Scientist: The target is a RusA-like resolvase from unclassified Caudoviricetes: MKHETPALWRPVEGRLVIKMPFAKTNRAWFKSVLGSRIRPDWNGETKRWEIARDHFGPLVQALAQRYGKVDVYMDFRQTERCDTRCRNARSRECTCSCLGKSHGQGVSFGWKVVSDNHTMVRTTGTIRRHIVVERDEEE

The starting nanobody, numbered sequentially along its chain, is: DVQLQASGGGSVQAGGSLRLSCVASQNISDFYMMGWYRQVPGSQRERVALIMSSYTFYAGSVEGRFTISRDNAKNSIYLQMNNLKPEDSAVYYCRAYGDGSYWGQGTQVTVSS

Backbone model:
């Protein structure tokens, strides 16, 4: 049985958007990995899950463990410079032009990143970072 | 500084059981995932079991025989290993995932025929 690679999207603002293989157990799975109090929302029109933004780090890891790897897309406003707010940030989210490299002294969530690319989205003036995170199987 | 201390290893005959423990220096609710890995000399460490909140992942070779569990009150995770086989012999390590990943010291498990 082949795994289809799930995708997780963190837009500039708002909720995380997830595309993943259909399973009737998916809602229960989200709660089992992220806690019973989360409220995953299914959007039937787009066929995507939507989840509160605060779960970004753990959700990436959970998808990688379940499916072997995950495509992660992160959108950032195109800002003119990385400033001291980003470099001194204590949160796990970054919105600055350094694309997270200077954020919070390099907090990484412990992900196994195997690919990392950037693209300018000209129509919206955003920068999209695409990373691939793999399942932790060996060190 | 995160410290993880694993214990409970030892020698046992095939078919026997052992229970490994891993105690963390901080509240384990601060980690989003924890687990057990094992290593045979000359090989890479391999995943044995992981736990996130209430969801568990197991290597195929141990599924049905090993059970990972968590006790937040004792800042500990456990690995109950039943029906042990000689191929389960290894150094077992616990690992935690938070703002990075952290390894404990290993505990030796030896299963004789």
């Amino acid at each position: 049985m082949k795994h289809e690679t799930p995708a997780l999207w963190r837009p500039v603002e708002g909720r995380l958007v997830i595309k993943m293989p259909f399973a009737k157990t998916n809602r229960a799975w989200f709660k089992s990995v992220l806690g019973s109090r989360i409220r995953p929302d299914w959007n039937g029109e787009t066929k995507r899950w939507e989840i509160a933004r605060d779960h970004f780090g753990p959700l990436v890891q959970a998808l990688a463990q379940r499916y072997g790897k995950v495509d992660v897309y992160m959108d950032f406003r195109q800002t003119e410079r990385c400033d001291t707010r980003c470099r001194n940030a204590r949160s796990r989210e970054c919105t600055c032009s350094c694309l997270g490299k200077s954020h919070g002294q390099g907090v990484s969530f412990g992900w196994k990143v195997v690919s990392d690319n950037h693209t300018m989205v000209r129509t919206t003036g955003t920068i999209r970072r695409h990373i691939v995170v793999e399942r932790d199987e060996e060190e | 500084d995160v410290q993880l201390q694993a214990s409970g290893g030892g020698s046992v005959q095939a078919g026997g059981s052992l229970r490994l423990s891993c105690v963390a220096s901080q509240n384990i609710s601060d980690f989003y995932m924890m687990g057990w890995y094992r290593q045979v000399p000359g090989s890479q460490r391999e995943r044995v079991a992981l736990i996130m909140s209430s969801y568990t992942f197991y290597a195929g070779s141990v599924e049905g025989r090993f059970t990972i569990s968590r006790d937040n009150a004792k800042n500990s995770i456990y690995l109950q290993m039943n029906n042990l086989k000689p191929e389960d012999s290894a150094v077992y390590y616990c690992r935690a995932y938070g703002d990075g990943s952290y390894w404990g010291q290993g505990t030796q498990v030896t299963v004789s025929s």

Colleague: Every structure and binding outcome here is computed rather than measured.

Scientist: The first design combines Y32H and G100E. The binder's Y32, in CDR1, rests against target P58 and Q61 and hydrogen-bonds to the F109 backbone. Its G100, in CDR3, grazes target S108, F109 and G110. Is this predicted to be the better binder?

Colleague: No, it is predicted to be worse than the start. No reliable pose emerges. Histidine may be too short to replace tyrosine, but either mutation could be responsible.

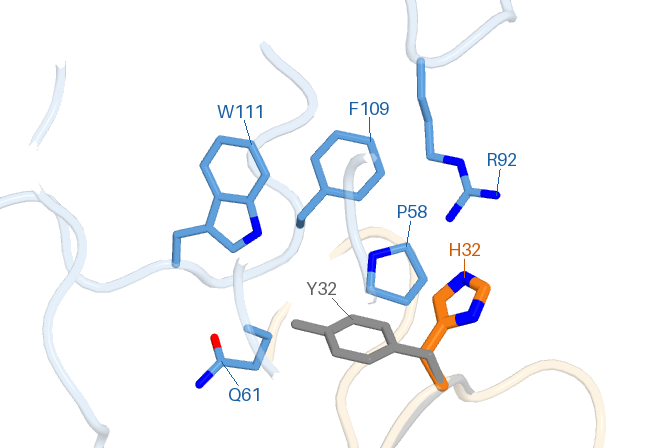
Y32H overlaid on the earlier pose, with the old side chain gray, the new one orange, and target residues including P58, Q61 and F109 blue. Dashes in these pictures mark polar contacts in a single prediction; the text goes by what most predictions agree on, which may be fewer bonds.

Scientist: Y32P replaces that same tyrosine, while D99H changes a CDR3 aspartate lying against target V107. Is binding preserved, improved or reduced?

Colleague: Predicted binding is reduced relative to the start, with no dependable pose. Proline removes the aromatic ring and constrains the backbone, which could disturb CDR1, though D99H may contribute.

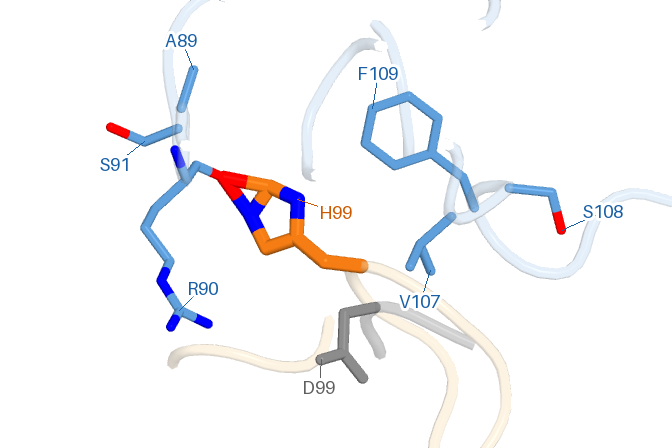
D99H beside target R90, V107 and F109.

Scientist: D99Y and G100R change the CDR3 pair that meets the target loop from V107 to G110. Are they predicted to strengthen or weaken binding?

Colleague: To strengthen it greatly, so both carry forward. Y99 lies against target V107 and F109, hydrogen-bonds to the R90 backbone, and forms backbone-to-backbone bonds with S108 and F109. R100 hydrogen-bonds to the target's G106 backbone. Binder Y32 and Y97 gain packing against target F109 and G110, respectively, while binder F57 shifts from target Q65 to R135. Together, the mutations probably seat CDR3 more snugly along the loop.

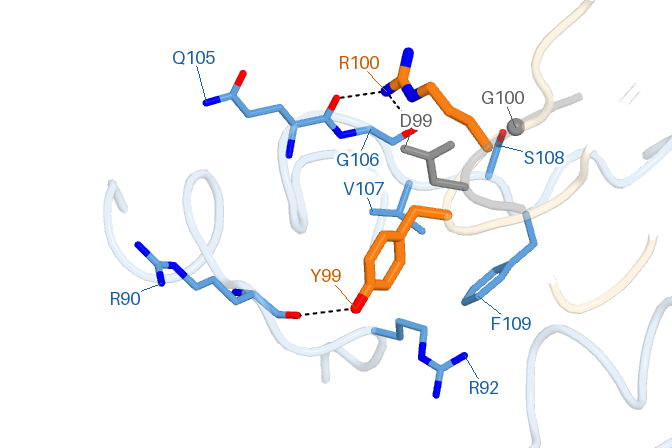
D99Y and G100R with target R90, G106, V107, S108 and F109.

Scientist: Next come L50S and R95N. In CDR2, L50 touches target Q65, and in CDR3, R95 forms a salt bridge with target D136. How does affinity compare with the best design so far?

Colleague: It is predicted to fall far short, and the pose is uncertain. Neutral asparagine cannot keep the salt bridge, and serine offers less packing surface than leucine. Either loss could matter.

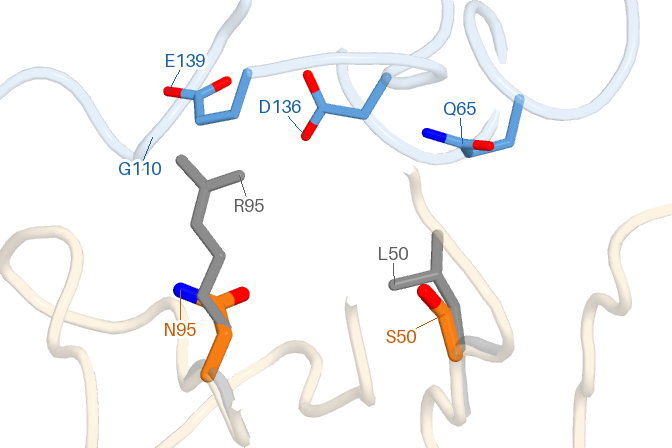
R95N and L50S overlaid on the earlier pose, near target Q65, D136 and E139.

Scientist: M33Q changes a CDR1 methionine touching target Q61, and Y99D removes the tyrosine engaging target R90 and V107 through F109. Is this variant expected to bind better?

Colleague: No, far worse than the best design so far, with no convincing placement. Returning to aspartate probably gives up the aromatic packing, although M33Q may also hurt.

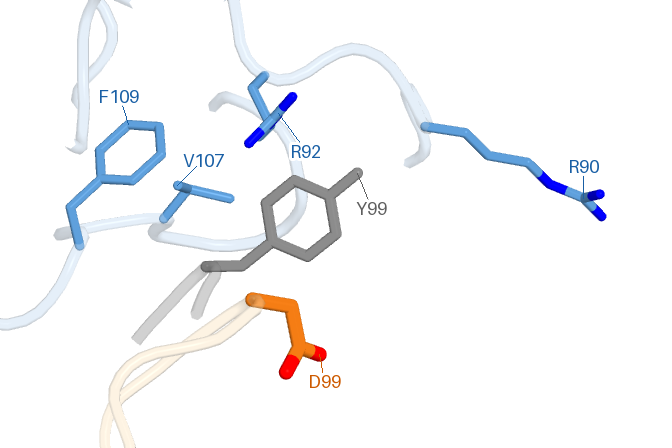
Y99D overlaid on the earlier pose, near target R90, V107 and F109.

Scientist: What happens to binding with M52R and S101W? M52, in CDR2, nestles against target V33, P58 and A62, while S101, in CDR3, only brushes target G110.

Colleague: Predicted binding drops sharply, and the new contacts are unclear. Arginine would bring a charge into a nonpolar patch, and tryptophan might crowd the target loop.

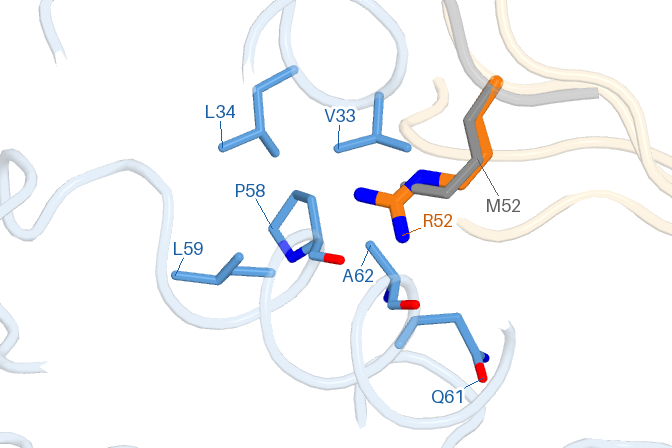
M52R superimposed on the earlier pose, among target V33, P58 and A62.

Scientist: L50H and S53N both lie in CDR2, where L50 meets target Q65 and S53 meets target V33. Do they strengthen or weaken binding?

Colleague: They are predicted to weaken it greatly. N53 still contacts target V33, but H50 only skims target Q65 and D136. Binder R47 loses a hydrogen bond to the target's D136 backbone, and binder F57 moves from target R135 back to Q65. Poorer packing at position 50 is a plausible cause, though neither mutation is tested alone.

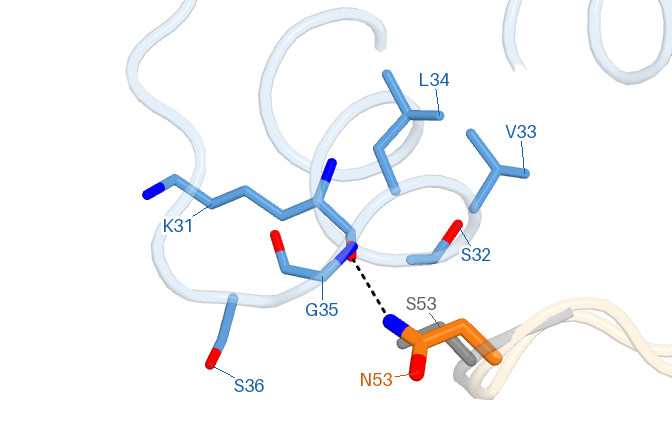
S53N beside target S32, V33 and L34.

Scientist: Take F57Y with Y97H. F57, in CDR2, leans on target R135. Y97, in CDR3, contacts target G110 and hydrogen-bonds to D136. How does this compare with the best design so far?

Colleague: Its modelled affinity is much lower, without a trustworthy pose. Histidine may fail to span target G110 and D136, or the added hydroxyl at binder position 57 may fit poorly.

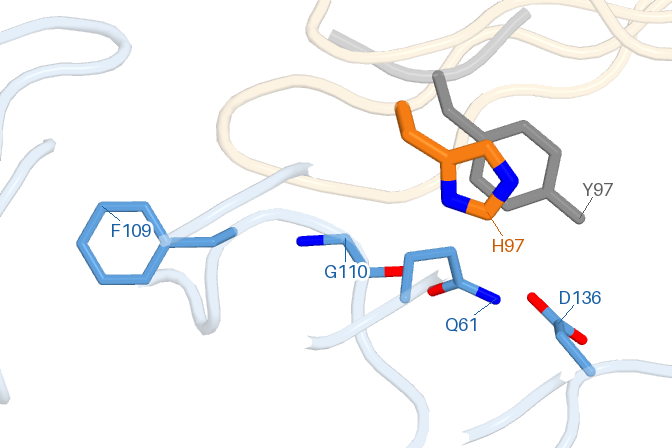
Y97H with target Q61, F109, G110 and D136.

Scientist: M52F and S101R replace the methionine on target V33, P58 and A62 and the serine near target G110. Is this predicted to be the better binder?

Colleague: No, predicted far worse, and its placement is unresolved. Both phenylalanine and arginine may fit position 52 less well than methionine. However, each comes with a bulky residue at binder position 101, so crowding there could equally explain both results.

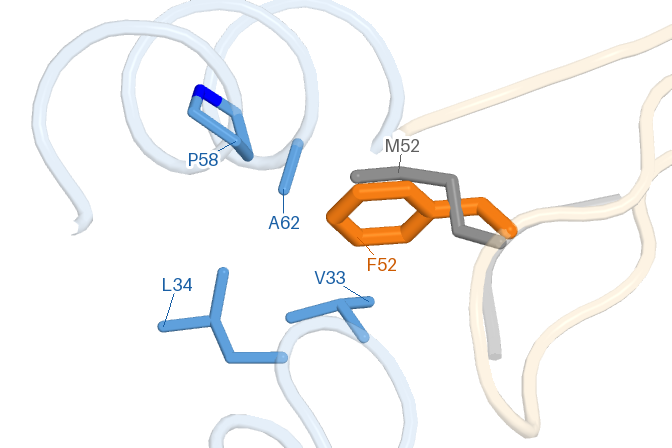
M52F overlaid on the earlier pose, among target V33, L34, P58 and A62.

Scientist: Now Y32H joins Y99D. Binder Y32 contacts target P58, Q61 and F109, and binder Y99 engages target R90 and V107 through F109. Is binding preserved, improved or reduced?

Colleague: Greatly reduced in the prediction, with no reliable pose. Both tyrosines lie against target F109, so replacing them probably loosens the hold on that loop.

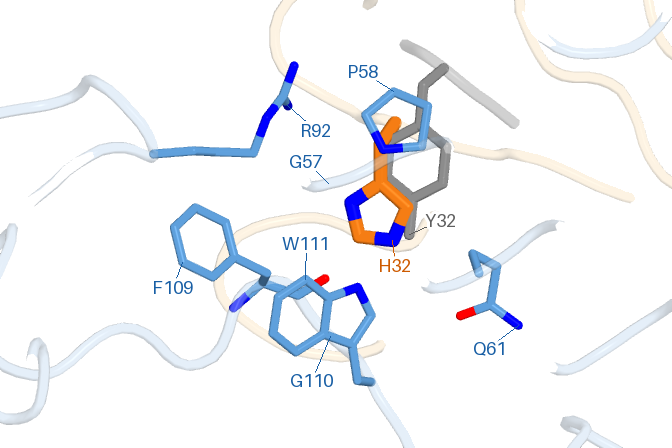
Y32H near target P58, Q61 and F109.

Scientist: R95T replaces the arginine paired with target D136, and Y99E replaces the ring against target V107 and F109. Is binding expected to strengthen or weaken?

Colleague: To weaken substantially. The new contacts cannot be assigned, but threonine cannot form the salt bridge, and glutamate seems poorly suited to those hydrophobic side chains.

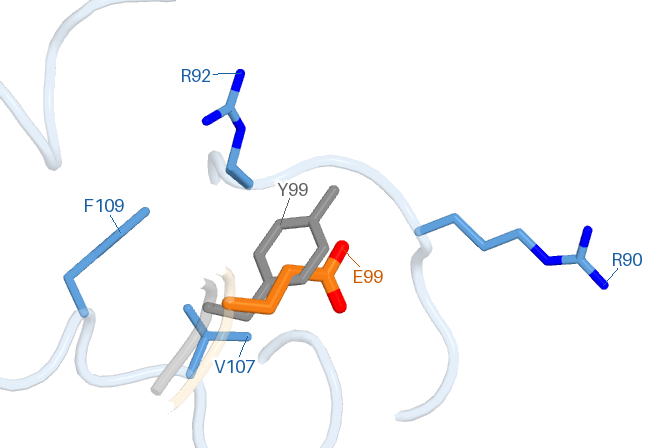
Y99E superimposed on the earlier pose, near target R90, R92, V107 and F109.

Scientist: Y32E and Y99D put acids in place of the two tyrosines touching target F109. How does affinity compare with the best design so far?

Colleague: It is computed to fall far below, with no clear binding arrangement. Carboxylates are costly to shield from water and probably cannot replace the rings' packing.

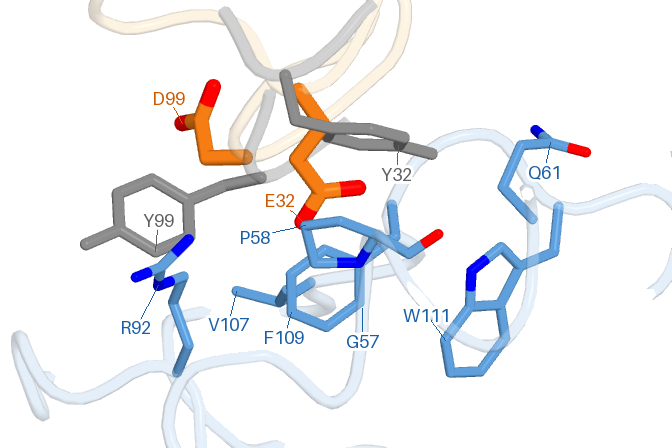
Y32E and Y99D overlaid on the earlier pose, with target P58, Q61, V107 and F109.

Scientist: Consider Y32F and G98R. Besides its packing, Y32 hydrogen-bonds to the target's F109 backbone, while G98, in CDR3, lightly touches that same residue. Is this the better binder?

Colleague: No, it is predicted to be much worse, and no pose is dependable. Phenylalanine keeps the ring but lacks the hydrogen-bonding hydroxyl. That may matter, or arginine may simply not fit where glycine sits.

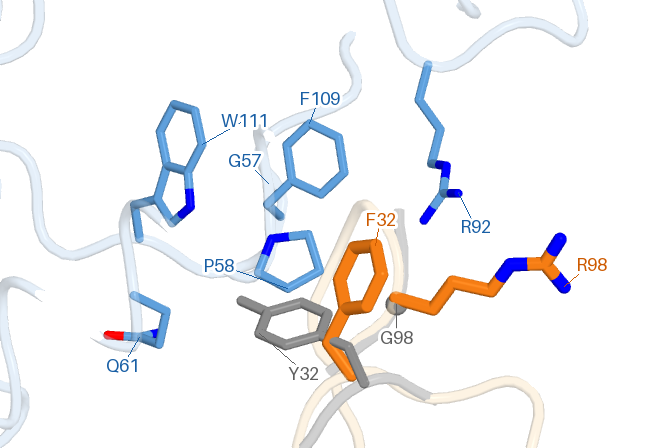
Y32F and G98R overlaid on the earlier pose, near target P58, Q61 and F109.

Scientist: S53A changes the serine against target V33, and Y99W changes the tyrosine engaging target R90 and V107 through F109. Is binding preserved, improved or reduced?

Colleague: Predicted binding improves, and both mutations carry forward. W99 spreads over target R90, S91, R92 and V107, keeping the backbone bonds to S108 and F109. A53 only grazes target K31 through G35. Binder R47 gains a hydrogen bond to target Q65 and packing against R135, while binder M52, Y55 and F57 lose packing against target P58, W29 and R135, respectively. The broader ring may help, but its effect cannot be separated from that of S53A.

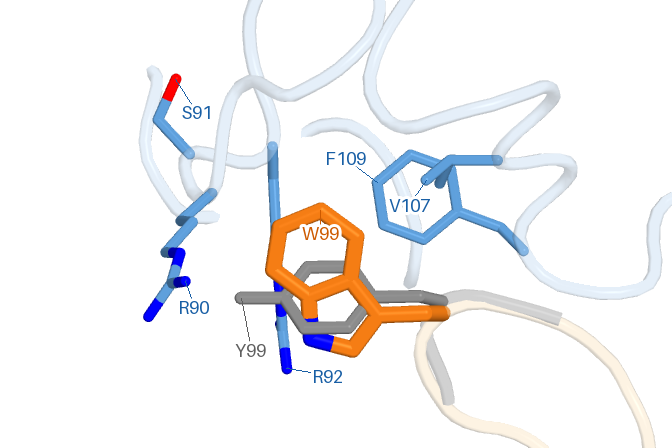
Y99W with target R90, S91, R92, V107 and F109.

Scientist: Next are F57S and W99Y. F57 now has no persistent target contact, and W99 covers target R90 through R92 and V107. Do these strengthen or weaken binding?

Colleague: They are predicted to strengthen it, so both are kept. Y99 rests against target R90, V107 and F109 with the same backbone bonds, and S57 makes no lasting contact. In the binder's framework, Y37 gains a hydrogen bond to target D136 and R45 gains packing against target E139, while R47 loses target Q65 and R135. Since Y99 is a reversion, the net gain over the earlier Y99 design points to S53A, F57S or both. Their own contacts do not explain it, so the effect may be indirect.

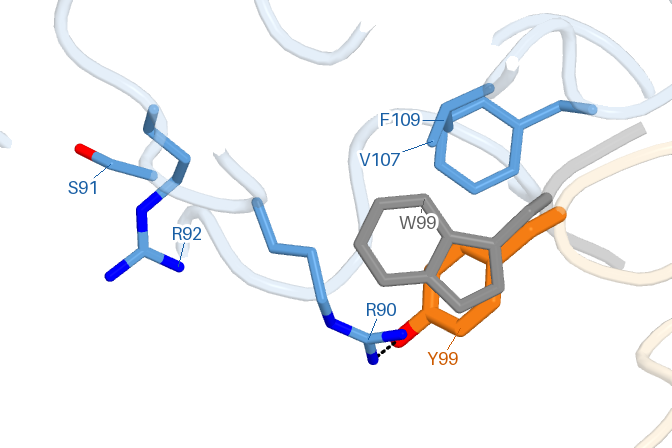
W99Y beside target R90, V107 and F109.

Scientist: Y55V comes with Y99F. Y55, in CDR2, lies against target W29, S32 and V33, with a backbone bond to S32. Y99 contacts target R90 and V107 through F109. How does this compare with the best design so far?

Colleague: Its predicted affinity falls far short, with no reliable pose. Valine probably covers less of the target helix, though losing the hydroxyl at binder position 99 may also count.

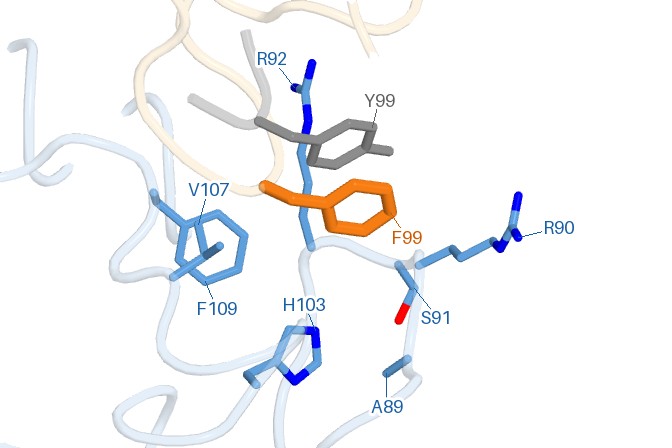
Y99F near target R90, H103, V107 and F109.

Scientist: Which design is best overall?

Colleague: The one carrying S53A, F57S, D99Y and G100R. It has a confidently modelled interface and is predicted to bind far better than the start: DVQLQASGGGSVQAGGSLRLSCVASQNISDFYMMGWYRQVPGSQRERVALIMASYTSYAGSVEGRFTISRDNAKNSIYLQMNNLKPEDSAVYYCRAYGYRSYWGQGTQVTVSS

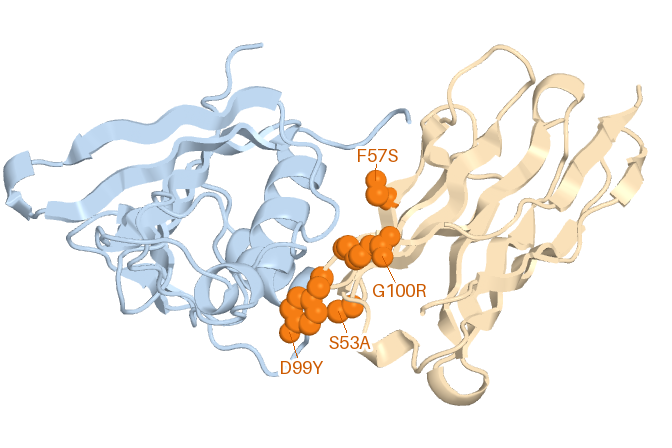
The final complex, with the target pale blue, the binder pale orange and side chains that differ from the start as orange spheres.

Scientist: What does this target want from a binder?

Colleague: The predictions favor tyrosine or tryptophan at binder position 99, alongside R100, combining aromatic packing with hydrogen bonds to the backbone of target G106, S108 and F109. On the target's helices, they favor keeping the binder's aromatic Y32 and Y55 and hydrophobic M33, L50 and M52. The target's acidic tail, D136 to E139, is met by the binder's positive R95, hydrogen bonds from Y37 and the backbones of R45 and R47, and packing from Q44 and W103. Small side chains suffice at binder positions 53 and 57.

The predictions disfavor designs that put an acid at binder position 99, replace Y32, Y55 or Y97, remove R95's charge, make position 50 polar, or add bulk at 98 or 101. Because the mutations come in pairs, each of these single-position preferences remains an inference.